# Side-chain choices for a minibinder against a Dyadobacter receiver domain

How can a small helical protein cover a greasy patch that has charged and polar groups along its borders? It must bury nonpolar surface without crowding it, while leaving the neighboring polar groups with a partner or with water. The target, a response regulator receiver domain-containing protein from Dyadobacter, poses this problem across a site made of helices and loops. All structures and binding effects here are model predictions, and experiments might show something different.

Target sequence: MKTSKELYIVDDSEDHRFIIQNIFSKFLPSYPVRLFRGAKELYELLILQADVNYQGGLPGLIILDMKMPVIKGSDLLRLLRQTPDNDKMSWKTFPIVMMSSQSSPQEIAECYQAGASSFFTKPTDYEELKILFRVLCKFWLDYNRLPSKIS

Starting binder sequence: NAKELRKKKSGFELAMIRWIAKVMLMLQGVEFDDELLEEFIDIYLELLDEYGGNIRKTLKEFEKAIDEYIAQ

Co-folded model of the target and the binder:
Amino acid sequence: MKTSKELYIVDDSEDHRFIIQNIFSKFLPSYPVRLFRGAKELYELLILQADVNYQGGLPGLIILDMKMPVIKGSDLLRLLRQTPDNDKMSWKTFPIVMMSSQSSPQEIAECYQAGASSFFTKPTDYEELKILFRVLCKFWLDYNRLPSKIS
Amino acid sequence: NAKELRKKKSGFELAMIRWIAKVMLMLQGVEFDDELLEEFIDIYLELLDEYGGNIRKTLKEFEKAIDEYIAQ
Repeated sequence: MKTSKELYIVDDSEDHRFIIQNIFSKFLPSYPVRLFRGAKELYELLILQADVNYQGGLPGLIILDMKMPVIKGSDLLRLLRQTPDNDKMSWKTFPIVMMSSQSSPQEIAECYQAGASSFFTKPTDYEELKILFRVLCKFWLDYNRLPSKIS
Repeated sequence: NAKELRKKKSGFELAMIRWIAKVMLMLQGVEFDDELLEEFIDIYLELLDEYGGNIRKTLKEFEKAIDEYIAQ
């Protein structure tokens, strides 16, 4: 099955989501992006996508904010890694990238222990943010190879 | 009843339902042990059966069931 070029980004800031959407629309139009306000929106969609009758698209990359309403990003990541594998997605190897505006060494270690594919401090500079998203999309969606679904 | 519904489900399906129950409880702020988790798994199974496998309806009603538990 061909991997999707679509990515999901969870960020609770309306202003950040607006900026991110503009970056993708203007500079990264070949990478469809779906923006989520929090973990609840993401999980509800992922549960629907795990249904055997689901025939829509699937993401190729998920980017989680470390700070989210209700649940810490590393705890959400830990839950995602515990999702049973199915014929559509292998959650143990799926690319999940963590981003945070503030990063202590302990927070970074916690994210990798929870199963992060990578961790980045979110740039405050617009040009740096554009570059970061281009690199992430190119690496994870174009160059990275995922194992086939395991039955 | 929930015991019969569990028998109809594959091991994978039950693992997914357990995962869904865990996630929904955590997202709504409920602390749980294994016993409470099993109770909510049974509730999810009954809702899923009631709504003919409709996932969106089941999730909506399951969220309400957790809210009602919190309100007690």

The 72-residue binder meets the target with its helices 2 and 4. Each variant is made from, and compared with, the best design so far, called the incumbent. Mutations are always in the binder.

## 1. Ala15→Lys

Ala15, on helix 2, rests against Pro84 in a target loop. With lysine here, predicted binding is about the same, and the starting design remains the incumbent. The lysine still touches Pro84, while contacts shift around binder Trp19 and Leu59. The position seems to have room for a longer side chain but little use for its charge.

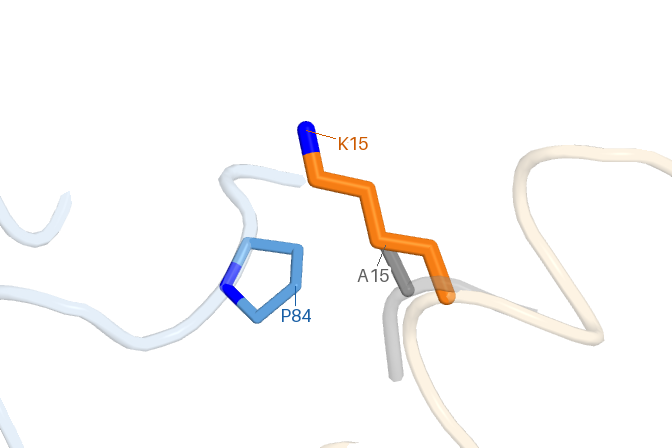
Ala15→Lys beside target Pro84, with the old side chain gray, the new one orange and the target blue. These views use one predicted model apiece and draw its polar contacts as dashes; the text goes by what most predictions agree on, which may be fewer bonds.

## 2. Leu59→Trp

Leu59, on helix 4, lies against target Ile47. The variant is predicted to bind more weakly and is set aside. It yields no reliable bound arrangement, so its contacts cannot be read. One possibility is that the rigid indole is too large for the space that leucine fills.

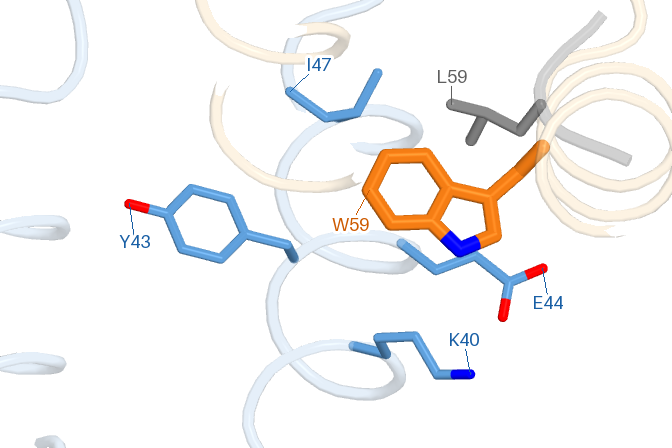
Leu59→Trp with target Lys40, Tyr43, Glu44 and Ile47.

## 3. Ile55→Tyr

Also on helix 4, Ile55 touches target Leu48 and Asp51. Tyrosine makes a poorer predicted binder, so isoleucine stays. The modelled complex is too uncertain to show why, although a long aromatic side chain may fit badly where a compact one sat.

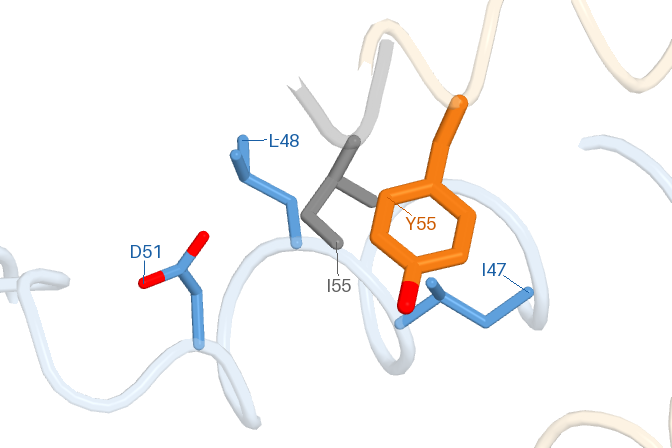
Ile55→Tyr near target Ile47, Leu48 and Asp51.

## 4. Trp19→Tyr

Trp19, on helix 2, contacts target Tyr43, Ile47, Thr83 and Pro84, and forms hydrogen bonds to Thr83 and the backbone of Leu79. The modelled interaction gets weaker, and the mutation is dropped. No dependable placement emerges for the tyrosine. In this sequence background, the smaller ring may be unable to reach everything the indole does.

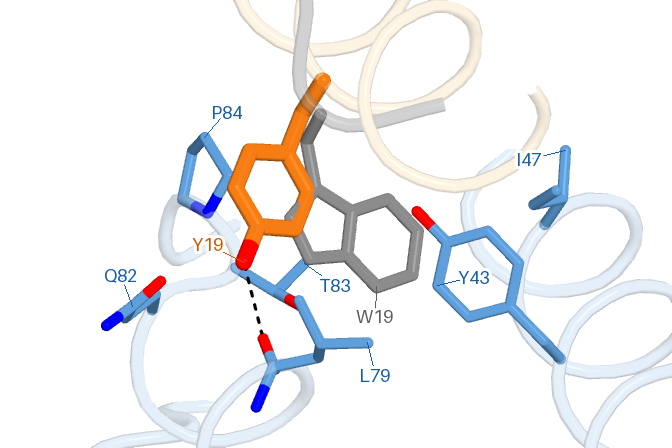
Trp19→Tyr among target Tyr43, Ile47, Leu79, Gln82, Thr83 and Pro84.

## 5. Phe12→Lys

Phe12, on helix 2, leans on Asn86 in a target loop. This variant is predicted to bind more tightly and becomes the incumbent. Lys12 has no persistent contact with the target, so direct contacts do not explain the gain. A charged, flexible side chain may simply suit this polar edge better than a phenyl ring.

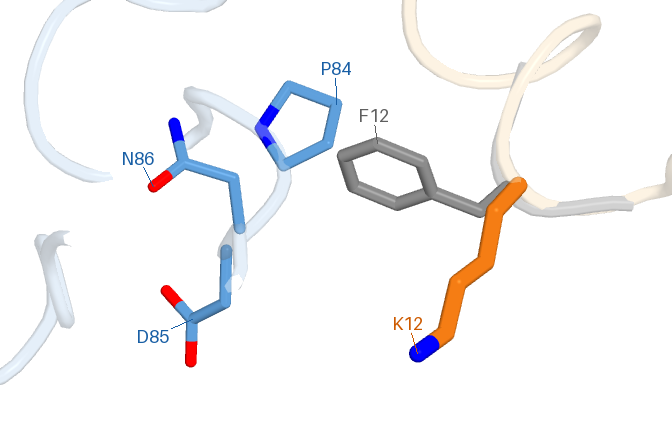
Phe12→Lys beside target Pro84, Asp85 and Asn86.

## 6. Met26→Trp

Met26, farther along helix 2, touches target Leu79. Predicted binding hardly changes, and the incumbent keeps methionine. Tryptophan reaches target Ile71 and Asp75 as well as Leu79, but binder Trp19 loses its hydrogen bond to the Leu79 backbone. The added surface and the lost bond may cancel.

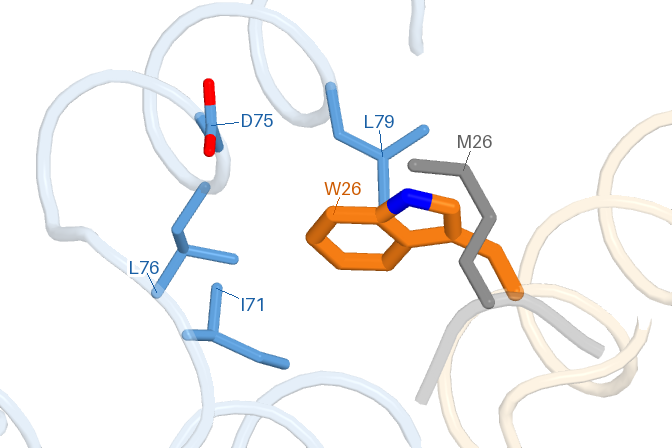
Met26→Trp with target Ile71, Asp75, Leu76 and Leu79.

## 7. Val23→Trp

Val23 sits one helical turn from binder Trp19 and meets target Tyr43. Predicted binding is weaker with tryptophan, which is not kept. The new ring touches target Tyr43, Leu76 and Leu79. Binder Met24 also gains contact with Tyr43, whereas Trp19 loses it and picks up target Gln82. Bulk at position 23 probably disturbs the seating of its neighbors.

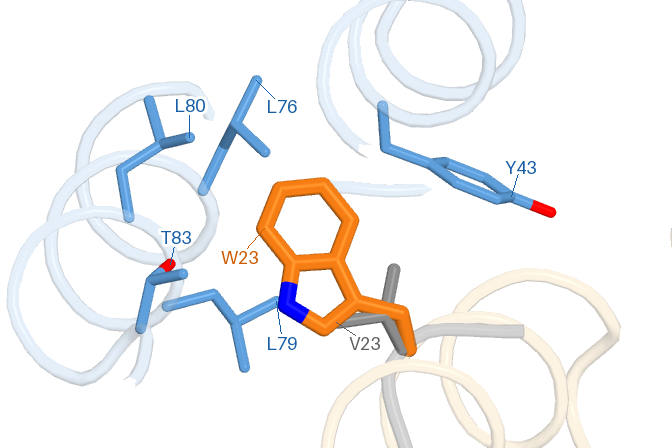
Val23→Trp among target Tyr43, Leu76, Leu79, Leu80 and Thr83.

## 8. Ile55→Trp

In the incumbent, Ile55 lies against target Leu48. The variant is a poorer predicted binder and is discarded. Tryptophan touches target Asp51 and hydrogen-bonds to it, but neither it nor binder Arg56 now contacts Leu48. As with tyrosine, a large aromatic seems ill suited here, and a hydrogen bond that competes with water may not repay the lost nonpolar contact.

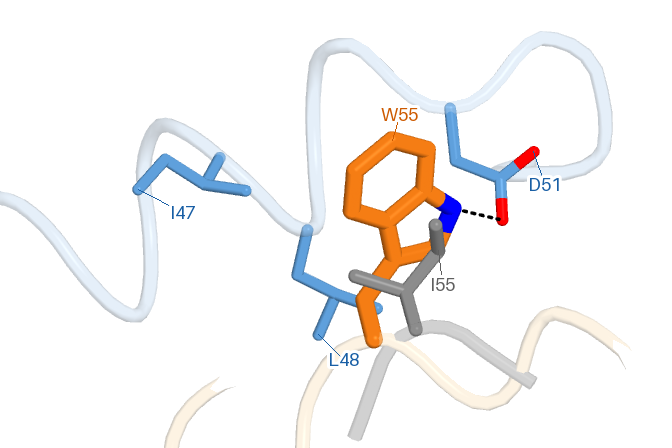
Ile55→Trp near target Ile47, Leu48 and Asp51.

## 9. Glu63→Ser

Glu63, on helix 4, forms a salt bridge with target Lys40 but also lies close to the negative charge of target Glu44. The modelled interaction gets much stronger, and Ser63 joins Lys12 in the incumbent.

Serine hydrogen-bonds to Lys40. Elsewhere, binder Trp19 trades its packing against target Tyr43 and Ile47 for a hydrogen bond to Tyr43 and contacts with Leu79 and Gln82, and binder Met16 leaves target Ala50. The likely benefit is that a neutral hydroxyl still partners Lys40 without being repelled by Glu44. A salt bridge has to be judged together with the charges around it.

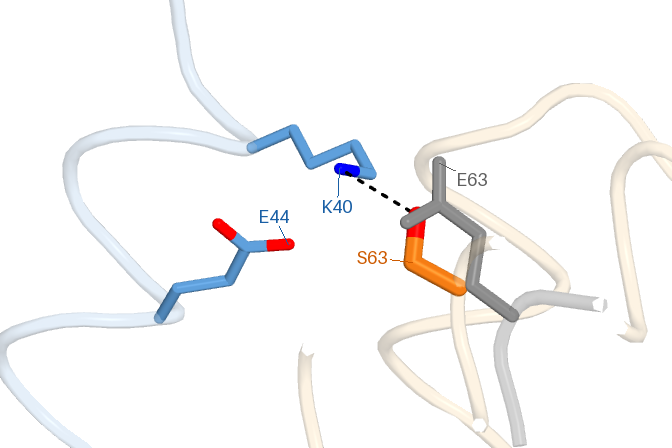
Glu63→Ser with target Lys40 and Glu44.

## 10. Gln28→Asp

Gln28, on helix 2, rests against target Lys40. With aspartate the design is predicted to bind more weakly, so glutamine stays. Asp28 does form a salt bridge with Lys40. Stripping water from a short carboxylate side chain may cost more than that pairing returns.

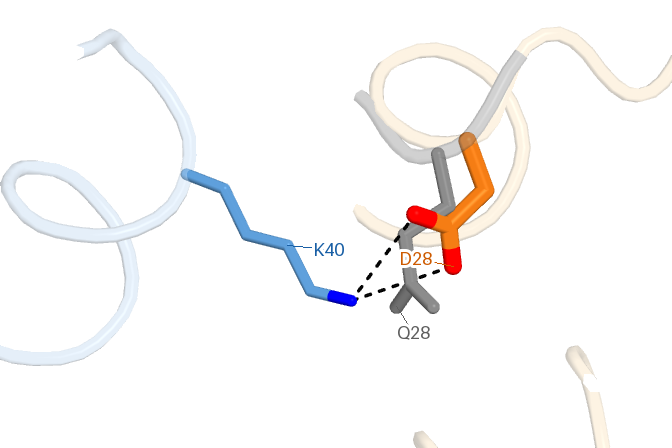
Gln28→Asp beside target Lys40.

## 11. Val23→Gly

Val23 contacts target Tyr43, and this mutation removes its side chain. Predicted binding is much stronger, and the variant takes over as incumbent.

Glycine only grazes target Tyr43 and Leu79. Binder Trp19, however, regains its packing against Tyr43 and swaps its earlier hydrogen bond to that residue for one involving backbone, while giving up its packing against Leu79. Binder Ala15 now meets target Pro84. Glycine usually destabilizes a helix, but here the vacated space plausibly lets helix 2 settle around Tyr43. That reading also fits the loss seen with tryptophan.

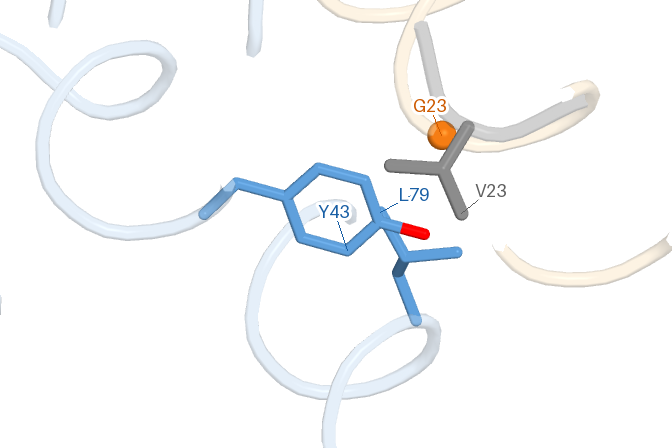
Val23→Gly with target Tyr43 and Leu79.

## 12. Leu59→Trp

Leu59 now touches both Ile47 and Leu48 of the target. In this background, tryptophan gives a far poorer predicted binder and is rejected. The indole lies against target Glu44 instead, and binder Met24 loses its own contact with Glu44. The ring apparently cannot use leucine's place, so a well-matched aliphatic contact is forfeited.

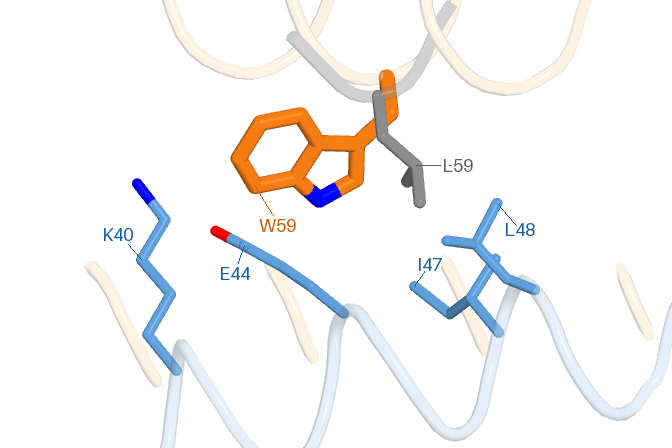
Leu59→Trp among target Lys40, Glu44, Ile47 and Leu48.

## 13. Lys22→Leu

Lys22, on helix 2, hydrogen-bonds to target Gln82. The modelled interaction is essentially unchanged, and the incumbent stands. Leucine cannot make that bond and only brushes target Leu79. This suggests that the bond contributes little, as is common where water can take a partner's place.

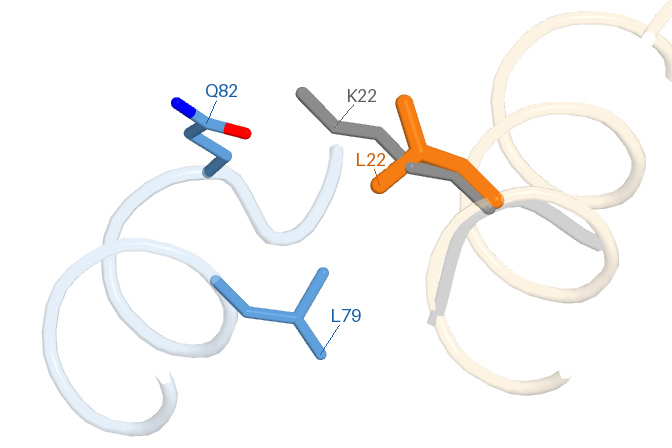
Lys22→Leu near target Leu79 and Gln82.

## 14. Gln28→Lys

Gln28 still lies against target Lys40. Predicted binding is weaker with lysine, and the mutation is left behind. Lys28 puts a positive charge near Lys40, and binder Ser63 loses its hydrogen bond to that residue. Repulsion is the likely cause. Since aspartate also fares worse, a neutral side chain seems to suit this position best.

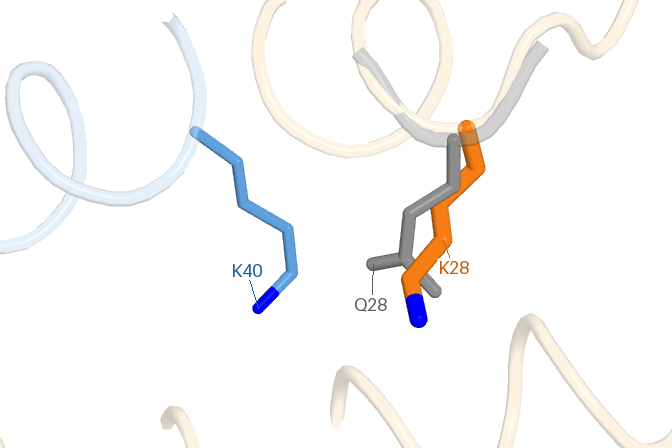
Gln28→Lys beside target Lys40.

## 15. Ile20→Val

Ile20, on helix 2, meets target Ile47. The variant is predicted to bind about as tightly as the incumbent, which retains isoleucine. Valine preserves the Ile47 contact, so the extra carbon of isoleucine appears to matter little.

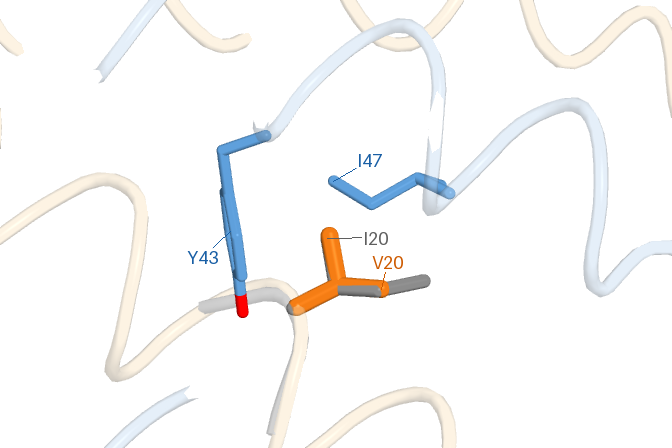
Ile20→Val with target Tyr43 and Ile47.

## 16. Leu27→Phe

Leu27, on helix 2, nestles among target Ala39, Lys40, Tyr43 and Ile71. The modelled interaction gets much weaker, and leucine is retained. Phenylalanine keeps those partners and adds target Leu76 and Leu79, while binder Trp19 shifts its packing from target Gln82 to Leu79. The contacts alone do not explain so large a loss. Perhaps the flat, rigid ring wedges into a hollow better shaped for leucine.

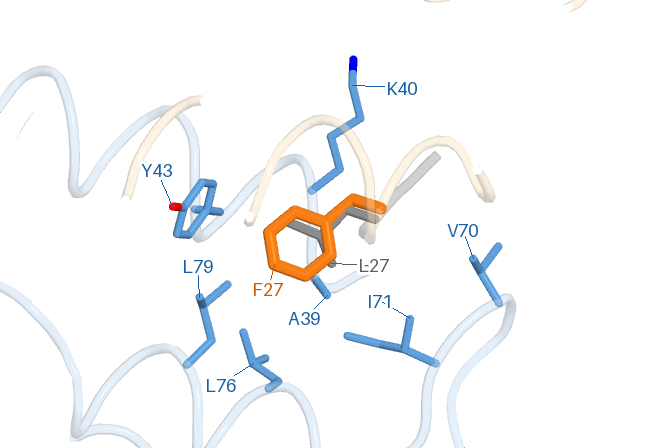
Leu27→Phe among target Ala39, Lys40, Tyr43, Ile71, Leu76 and Leu79.

## 17. Ile55→Pro

Ile55 contacts target Leu48 and Asp51 in the current incumbent. Proline leaves predicted binding about level and is not adopted. It holds both contacts, and binder Met24 gains one with target Ile47. Set beside tyrosine and tryptophan, this result suggests that position 55 needs a compact nonpolar residue more than isoleucine in particular.

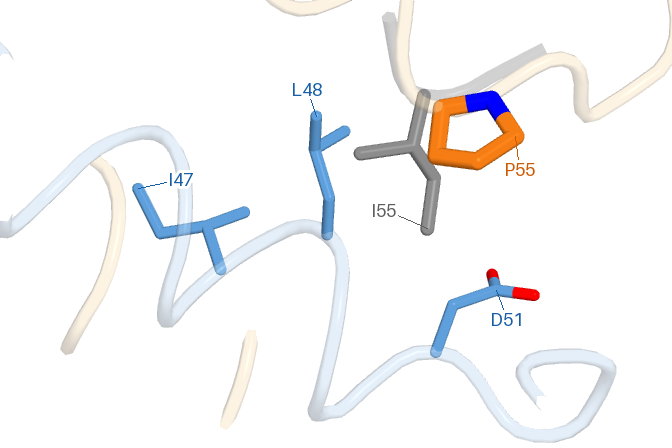
Ile55→Pro near target Ile47, Leu48 and Asp51.

## 18. Trp19→Tyr

Trp19 now touches target Tyr43, Ile47, Gln82, Thr83 and Pro84, with backbone-mediated hydrogen bonds to Tyr43 and Leu79. The tyrosine variant is a comparable predicted binder, and tryptophan stays.

Tyrosine keeps both bonds, adds one to Thr83 and lies against Leu79 in place of Ile47, while binder Ala15 loses touch with target Pro84. The same mutation weakens predicted binding in the starting design. Space opened by Gly23 might help the smaller ring reach its partners, but binder positions 12 and 63 also differ, so the cause is not isolated.

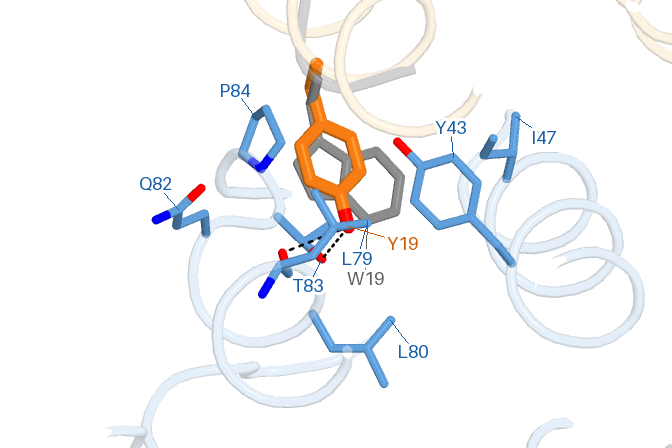
Trp19→Tyr with target Tyr43, Ile47, Leu79, Gln82, Thr83 and Pro84.

## 19. Lys22→Arg

Lys22 donates a hydrogen bond to target Gln82, and arginine preserves its charge. There is no appreciable change in predicted binding, so the incumbent holds. Arginine makes only glancing contact with Gln82, and binder Trp19 loses its contact there. As with leucine, the bond from position 22 appears dispensable.

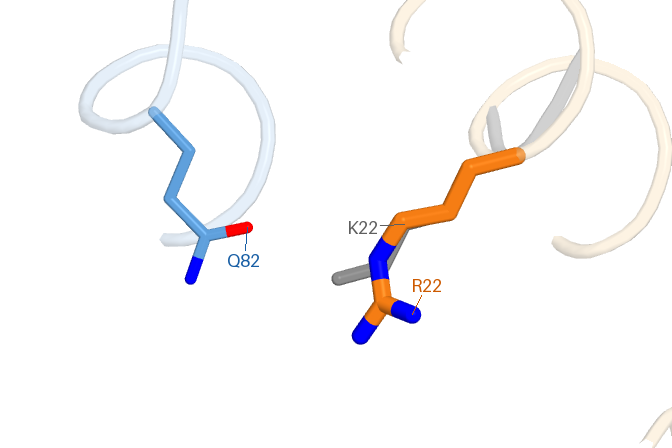
Lys22→Arg beside target Gln82.

## The resulting design and what the target favors

The best design carries Phe12→Lys/Val23→Gly/Glu63→Ser. It is predicted to bind much more tightly than the start, and its interface is modelled with confidence.

Final binder sequence: NAKELRKKKSGKELAMIRWIAKGMLMLQGVEFDDELLEEFIDIYLELLDEYGGNIRKTLKEFSKAIDEYIAQ

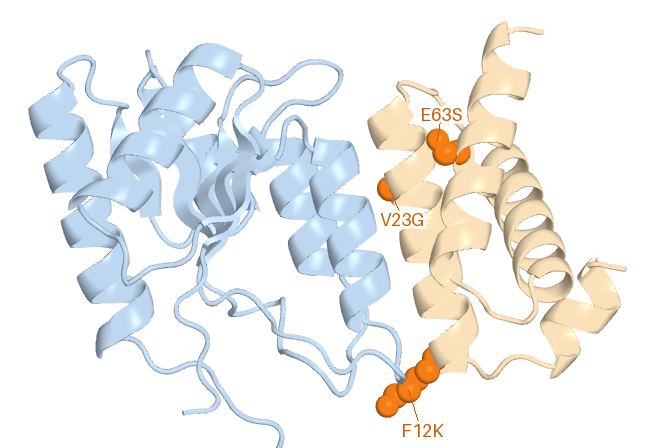
The final complex, with the target pale blue, the binder pale orange and the side chains that differ from the start as orange spheres.

The predictions favor a closely fitted nonpolar face over target Tyr43, Ile47, Leu48 and Ile71. On binder helix 2, an aromatic residue capable of hydrogen bonding at position 19 spans from target Tyr43 to the loop at Thr83 and Pro84. Tryptophan serves in both backgrounds tested, and tyrosine only in the later one. Position 23 does best with no side chain, and position 27 strongly prefers leucine to phenylalanine. On helix 4, leucine at 59 and a compact residue at 55, isoleucine or proline, cover target Ile47 and Leu48.

Near target Lys40 and Glu44, the predictions favor neutral polar partners: serine at binder position 63 and glutamine at 28. Lysine is preferred to phenylalanine at binder position 12, while positions 15, 20, 22 and 26 tolerate the substitutions tried without benefit.

The predictions argue against large aromatics at binder positions 23, 27, 55 and 59, against either charge at 28, and against glutamate at 63. On this surface, extra contacts or a new salt bridge can accompany weaker predicted binding, and the largest predicted gains come from smaller side chains that appear to relieve crowding or repulsion.